# Side-chain changes in a minibinder against the exodeoxyribonuclease 7 small subunit

The helices of the exodeoxyribonuclease 7 small subunit from Pseudomonadota present hydrophobic side chains among glutamates and lysines. A binder must cover that nonpolar surface while accommodating the charges beside it. The starting design, a 75-residue minibinder, laid two helices against this site. All structures and binding effects described here came from computation, not experiment.

Target sequence: MSTADVNEMSFEDAMRELEAVVNKLERGDVALEESITLYERGALLKKRCEKKLKEAEEKVATITLDGQGQPTGTTPTKEM

Starting binder sequence: SEEELSEEEIERIIKRARKRVIRIMFALMSAFASNIFSYFKYKDPDDLSEERIKKIEEILEEDFEEFLEDLAEED

The predicted pose of the binder on its target:
């Protein structure tokens, strides 16, 4: 299990792999050990998706709070 | 055509994406639980190592409950 790979993924890449994990589990011919491994991978991917969504929400909230036309001097995101 | 995204459009995209995550996480949990129940239909839990049983318990007791609580608190 590689948490480093997940920490580099875009939202869409993480979602795509999460969907693939679910599809594999839904086939029903997965051994117990693989089911646990796939679930753990899926949980990591979900956390990555949530992180990316929270970052996007915070960026929108920052724009709304600074809607008086002030350019934000805080860290602009570049991972978009 | 138009290429700019308004603040409102961005919020809608985020909300839609969050619903995708919720839906797929529910599918993940359902598929996992189904595989686990199928396994134990024909196997005695005492045939598993304590490590495996504990891992399965953590998933079923902690992850599922947390997810369901998050759904119930959906603003």
């Amino acid at each position: 299990m590689s948490t480093a790979d997940v920490n580099e993924m875009s939202f869409e890449d993480a979602m795509r792999e999460l969907e693939a994990v679910v599809n594999k589990l839904e086939r029903g011919d997965v051994a117990l050990e693989e089911s646990i491994t796939l679930y753990e991978r899926g949980a990591l991917l979900k956390k990555r998706c949530e992180k990316k969504l929270k970052e996007a929400e915070e960026k929108v909230a920052t724009i709304t709070l600074d809607g008086q036309g002030q350019p934000t001097g805080t860290t602009p995101t570049k991972e978009m | 055509s138009e290429e700019e995204l308004s603040e409102e459009e961005i919020e809608r995209i985020i909300k839609r994406a969050r619903k995708r995550v919720i839906r797929i996480m529910f599918a993940l949990m359902s598929a996992f639980a189904s595989n686990i129940f199928s396994y134990f239909k024909y196997k005695d839990p005492d045939d598993l190592s304590e490590e495996r049983i504990k891992k399965i318990e953590e998933i079923l007791e902690e992850d599922f409950e947390e997810f369901l609580e998050d759904l119930a608190e959906e603003d």

Each variant was built on and compared with the reference, the best design up to that point. All mutations were in the binder.

## I to L at position 10 and A to R at position 27

Predicted binding was unchanged by this pair of first-helix mutations. L10 kept the contact with target V60. Whereas A27 had hardly reached the target, R27 lay against its V22, hydrogen-bonded to N23 and formed a salt bridge with E26. Losses elsewhere, including the hydrogen bond from binder E7 to target T64, may have offset these gains.

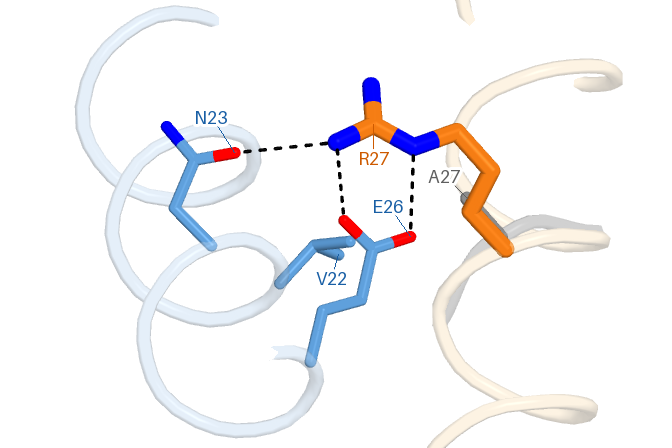
A to R at position 27 beside target V22, N23 and E26, with the old side chain gray, the new one orange and target residues blue. The close-ups each come from a single predicted structure, whose polar contacts are dashed; some don't hold up in repeat predictions, and the text doesn't count them.

## E to D at position 11 and K to G at position 55

This variant scored level with the reference. The shorter D11 no longer reached target V60, and glycine in the second helix gave up the salt bridge from K55 to target E40. Neither interaction appeared essential, although new contacts with target L53 and Y39 may have compensated.

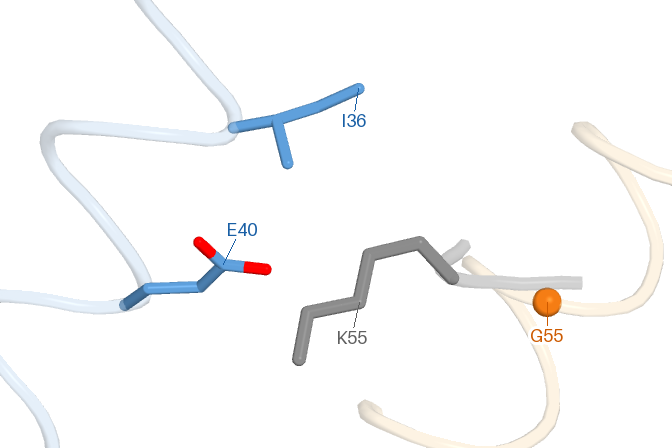
K to G at position 55, with target I36 and E40.

## E to Q at position 7 and R to K at position 18

The calculation had no preference between this variant and the reference. Q7 touched target T64 without the former hydrogen bond. K18 retained both roles of arginine, lying against target L53 and pairing with E57, as suits a long, positively charged side chain.

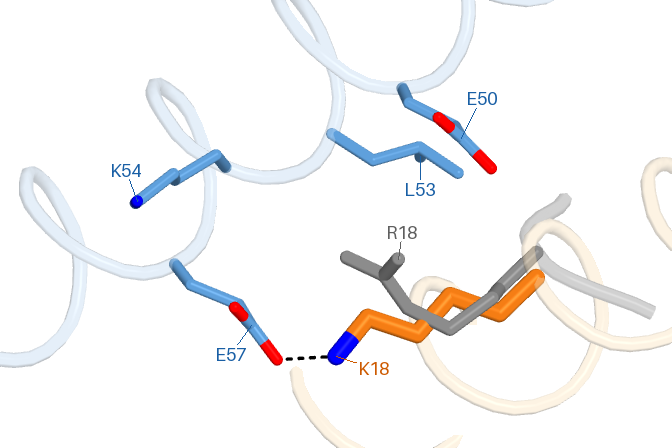
R to K at position 18, with target E50, L53, K54 and E57.

## I to V at position 14 and L to Y at position 48

These mutations left predicted binding about the same. The smaller V14 traded target A56 for L53 while staying against E57. In the binder's loop, Y48 lost the leucine's contact with target L32, and elsewhere binder E66 gained a salt bridge to target K46.

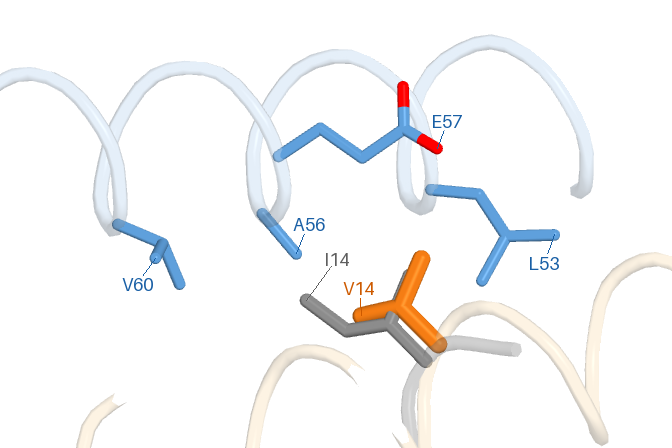
I to V at position 14, with target L53, A56, E57 and V60.

## Y to H at position 39, E to K at position 62 and D to H at position 63

Together, these mutations were predicted to diminish binding. Binder H39 kept the contact with target L32, added A31, and hydrogen-bonded to the backbone of V30 and L32. H63 preserved the hydrogen bond to target Y39, and position 62 made no lasting contact in either form. Binder N35, however, lost its hydrogen bond to the target L25 backbone, and binder M25 and K55 lost packing. The cost could not be assigned to one mutation.

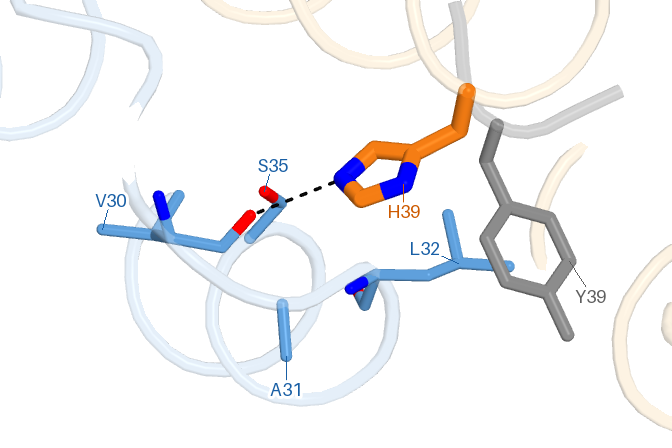
Y to H at position 39, with target V30, A31, L32 and S35.

## E to N at position 7, F to I at position 32 and Y to W at position 39

This variant came out even in the prediction. N7 kept the hydrogen bond to target T64 and also touched V60, while W39 rested on target L32 as tyrosine had. I32 held target S35 and Y39 but lost I36, suggesting that an aliphatic side chain could do much of the ring's work.

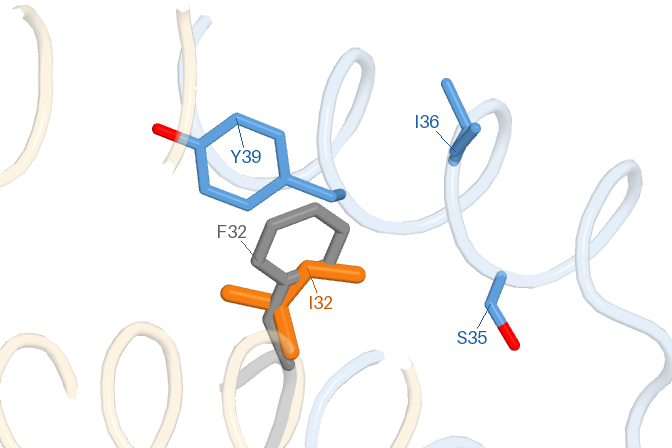
F to I at position 32, with target S35, I36 and Y39.

## I to L at position 24 and I to M at position 59

Predicted binding was improved, and this variant became the reference. L24 remained against target M15, L18 and E19 but released V22, while M59 kept the contact with target Y39. Nearby, binder V21 gained target M15, and binder M29 and L60 met target Y39 as M25 left it. Binder R20 lost its salt bridge to target E12. Leucine and methionine, which lack isoleucine's branch near the backbone, may have let the helices settle better, but neither was tested alone.

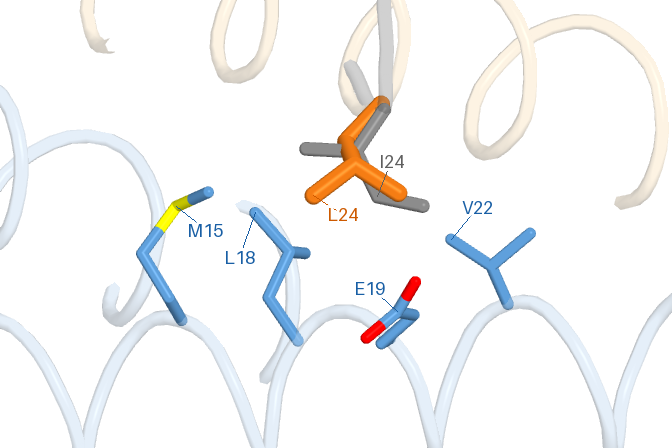
I to L at position 24, with target M15, L18, E19 and V22.

## M to R at position 29 and I to L at position 56

The calculation disfavored this pair. L56 still touched target I36, but R29 only grazed target Y39, and binder L60 also lost that ring. Placing a charge in this nonpolar cluster was a plausible cause, though an effect of L56 could not be excluded.

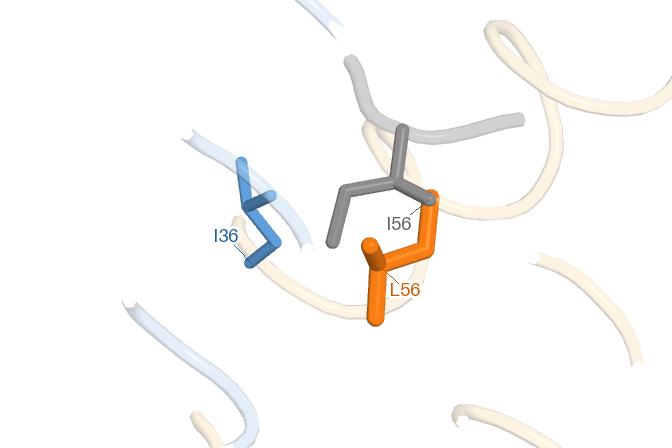
I to L at position 56, with target I36.

## E to G at position 4 and Y to H at position 39

No change in binding was predicted. Position 4, in the N-terminal loop, stayed clear of the target. Binder H39 touched target A31 and L32 and hydrogen-bonded to the L32 backbone. Its tolerance here suggested that the earlier loss with H39 involved K62 or H63, although the reference had since changed.

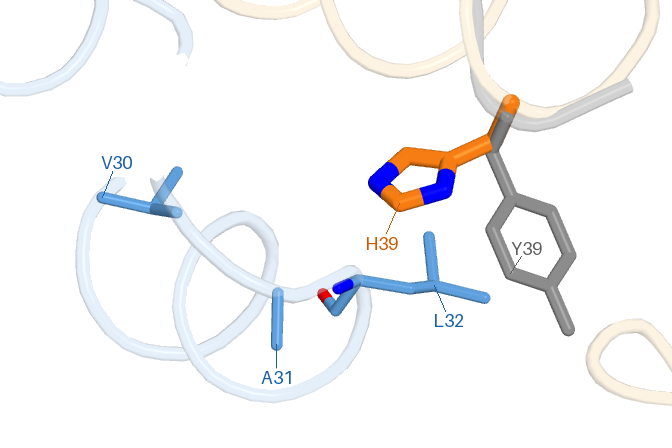
Y to H at position 39, with target V30, A31 and L32.

## A to M at position 17, A to L at position 27 and E to D at position 66

The variant scored about the same as the reference. M17 extended from target F11 to L53, whereas L27, like alanine, scarcely met target V22 and E26. D66 lost the salt bridges to target K46 and K47, but also withdrew a negative charge from beside target E50, so attraction and repulsion may have fallen together.

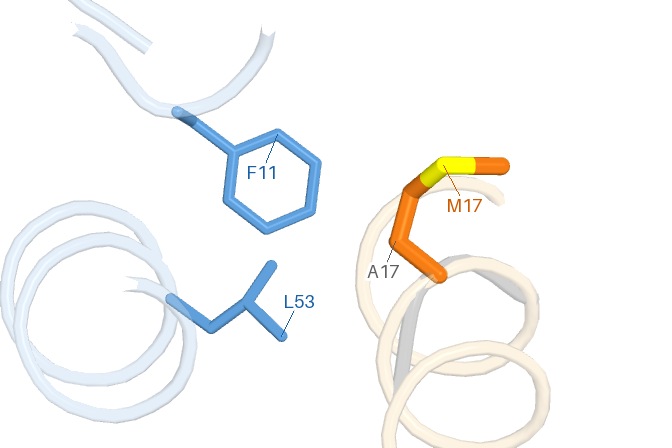
A to M at position 17, with target F11 and L53.

## E to N at position 7 and V to Y at position 21

This variant came out behind in the prediction. N7 exchanged target V60 and T64 for I63. V21 had fitted among target F11, M15 and C49, whereas tyrosine left F11, reached K46, E50 and L53, and hydrogen-bonded to the K46 backbone. Binder E66 and D70 both lost their salt bridges to K46. Since N7 had been tolerated earlier, the bulky ring was the likelier cause, despite its added contacts.

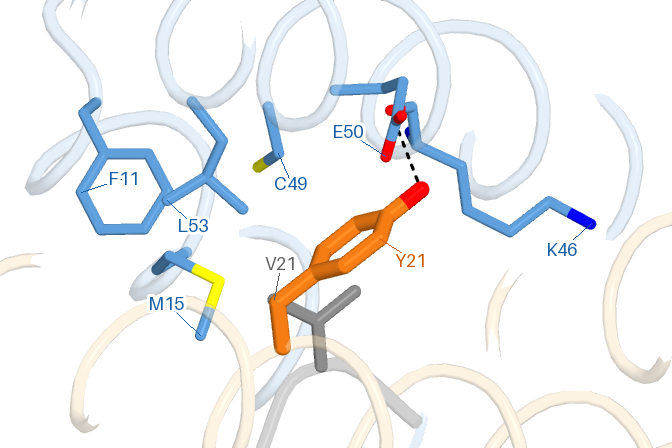
V to Y at position 21, with target F11, M15, K46, C49, E50 and L53.

## I to V at position 10, A to V at position 31 and Y to M at position 39

Predicted binding held steady. V10 stayed on target V60, and V31 on target L25 and E26. M39 covered target L32 and added A31, indicating that this binder position probably did not require an aromatic ring.

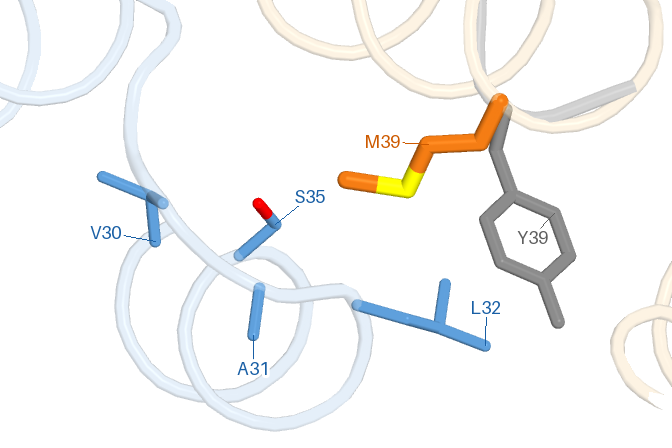
Y to M at position 39, with target V30, A31, L32 and S35.

## R to V at position 52 and E to D at position 66

These second-helix mutations were neither favored nor disfavored by the calculation. V52 gave up the salt bridge to target E33 and only brushed L32 and I36, while D66 again fell short of pairing with target K46 and K47. Such salt bridges may contribute little because water competes for their charges.

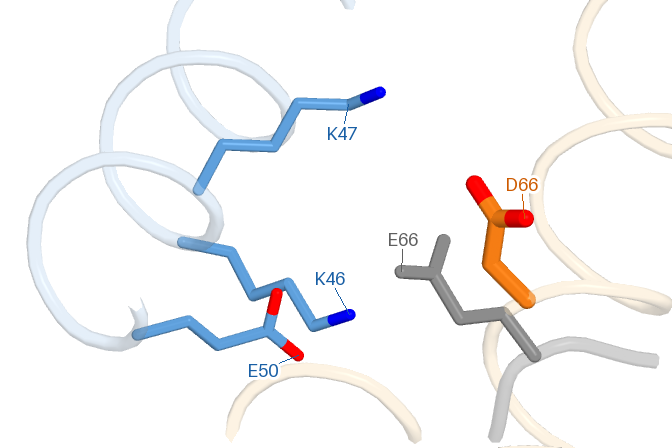
E to D at position 66, with target K46, K47 and E50.

## V to Y at position 21 and E to W at position 66

This variant scored far below the reference. Y21 again abandoned target F11 for K46 and L53, and binder D70 again lost its salt bridge to K46. W66 found no stable contact to replace the glutamate's two salt bridges. A second loss with Y21 supported the idea that it was too large for the site, and W66 may have deepened the penalty.

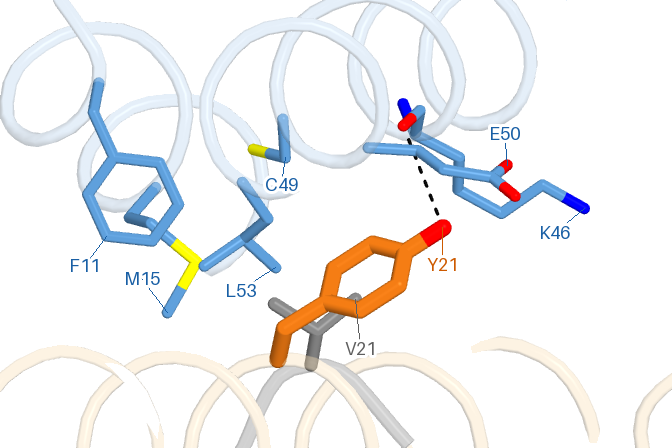
V to Y at position 21, with target F11, M15, K46, C49 and L53.

## E to F at position 2, E to P at position 7 and S to Y at position 38

This combination was predicted to boost binding and became the reference. Positions 2 and 38 had no persistent target contact before or after. P7, near the start of the first helix, lost the glutamate's packing against target V60 and its hydrogen bond to T64. The contacts did not explain the gain. Removing two negative charges near an acidic target might have helped, as might proline's suitability for the first turn of a helix.

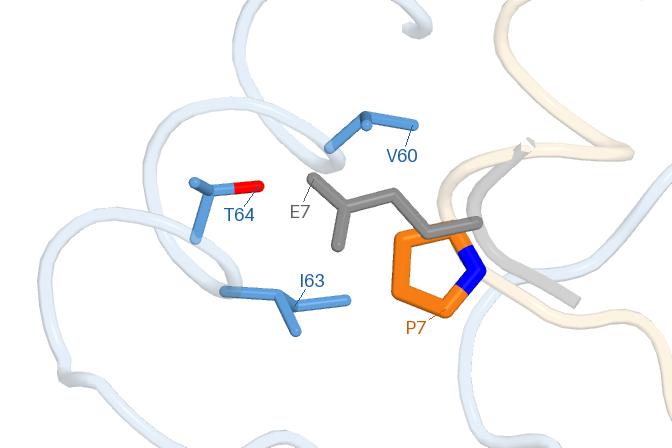
E to P at position 7, with target V60, I63 and T64.

## I to F at position 10 and R to T at position 18

Predicted binding was essentially unchanged, and the reference was retained. F10 kept target V60 and also reached T74. T18 lost the salt bridge to target E57 and most of its contact with L53, a loss that was either minor or balanced by the larger F10.

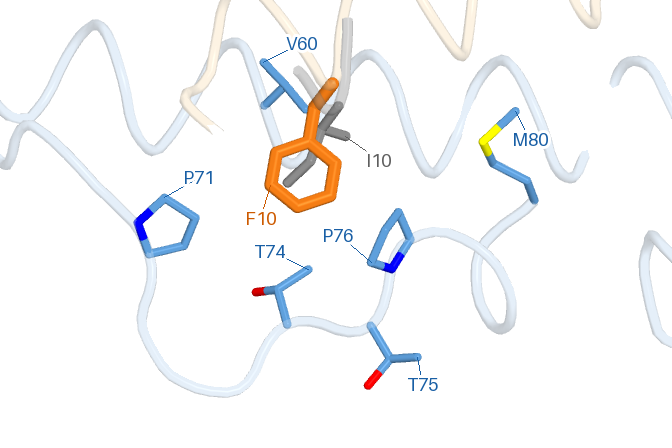
I to F at position 10, with target V60, P71, T74, T75, P76 and M80.

## The final design and what the target favors

The best design carried E to F at position 2, E to P at position 7, I to L at position 24, S to Y at position 38 and I to M at position 59. It scored far above the starting design, and its interface was predicted with confidence.

Final binder sequence: SFEELSPEEIERIIKRARKRVIRLMFALMSAFASNIFYYFKYKDPDDLSEERIKKIEEMLEEDFEEFLEDLAEED

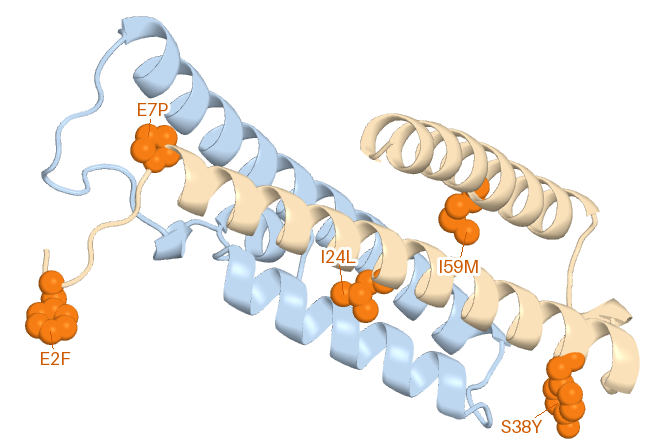
The whole final complex, with the target pale blue, the binder pale orange and side chains that differ from the start shown as orange spheres.

The predictions favored a continuous nonpolar face on the binder's first helix: I10 and I14 toward target V60 and A56, a compact V21 among target F11, M15 and C49, and L24 against target M15 and L18. Binder L28, M29, F32, M59 and L60 surrounded target Y39 with hydrophobic side chains, and binder D63 supplied it with a hydrogen bond. L28 and L60 were never varied, so their roles rested on contacts alone.

Binder position 10 accepted several hydrophobic sizes, and position 39 accepted tyrosine, tryptophan, methionine and, in one of two variants, histidine. Salt bridges from binder positions 18, 52, 55 and 66 could be lost with little predicted cost. The calculation argued most consistently against tyrosine at position 21, and more tentatively against arginine at 29, tryptophan at 66, and K62 with H63. Overall, it favored well-fitted nonpolar packing over simply adding contacts.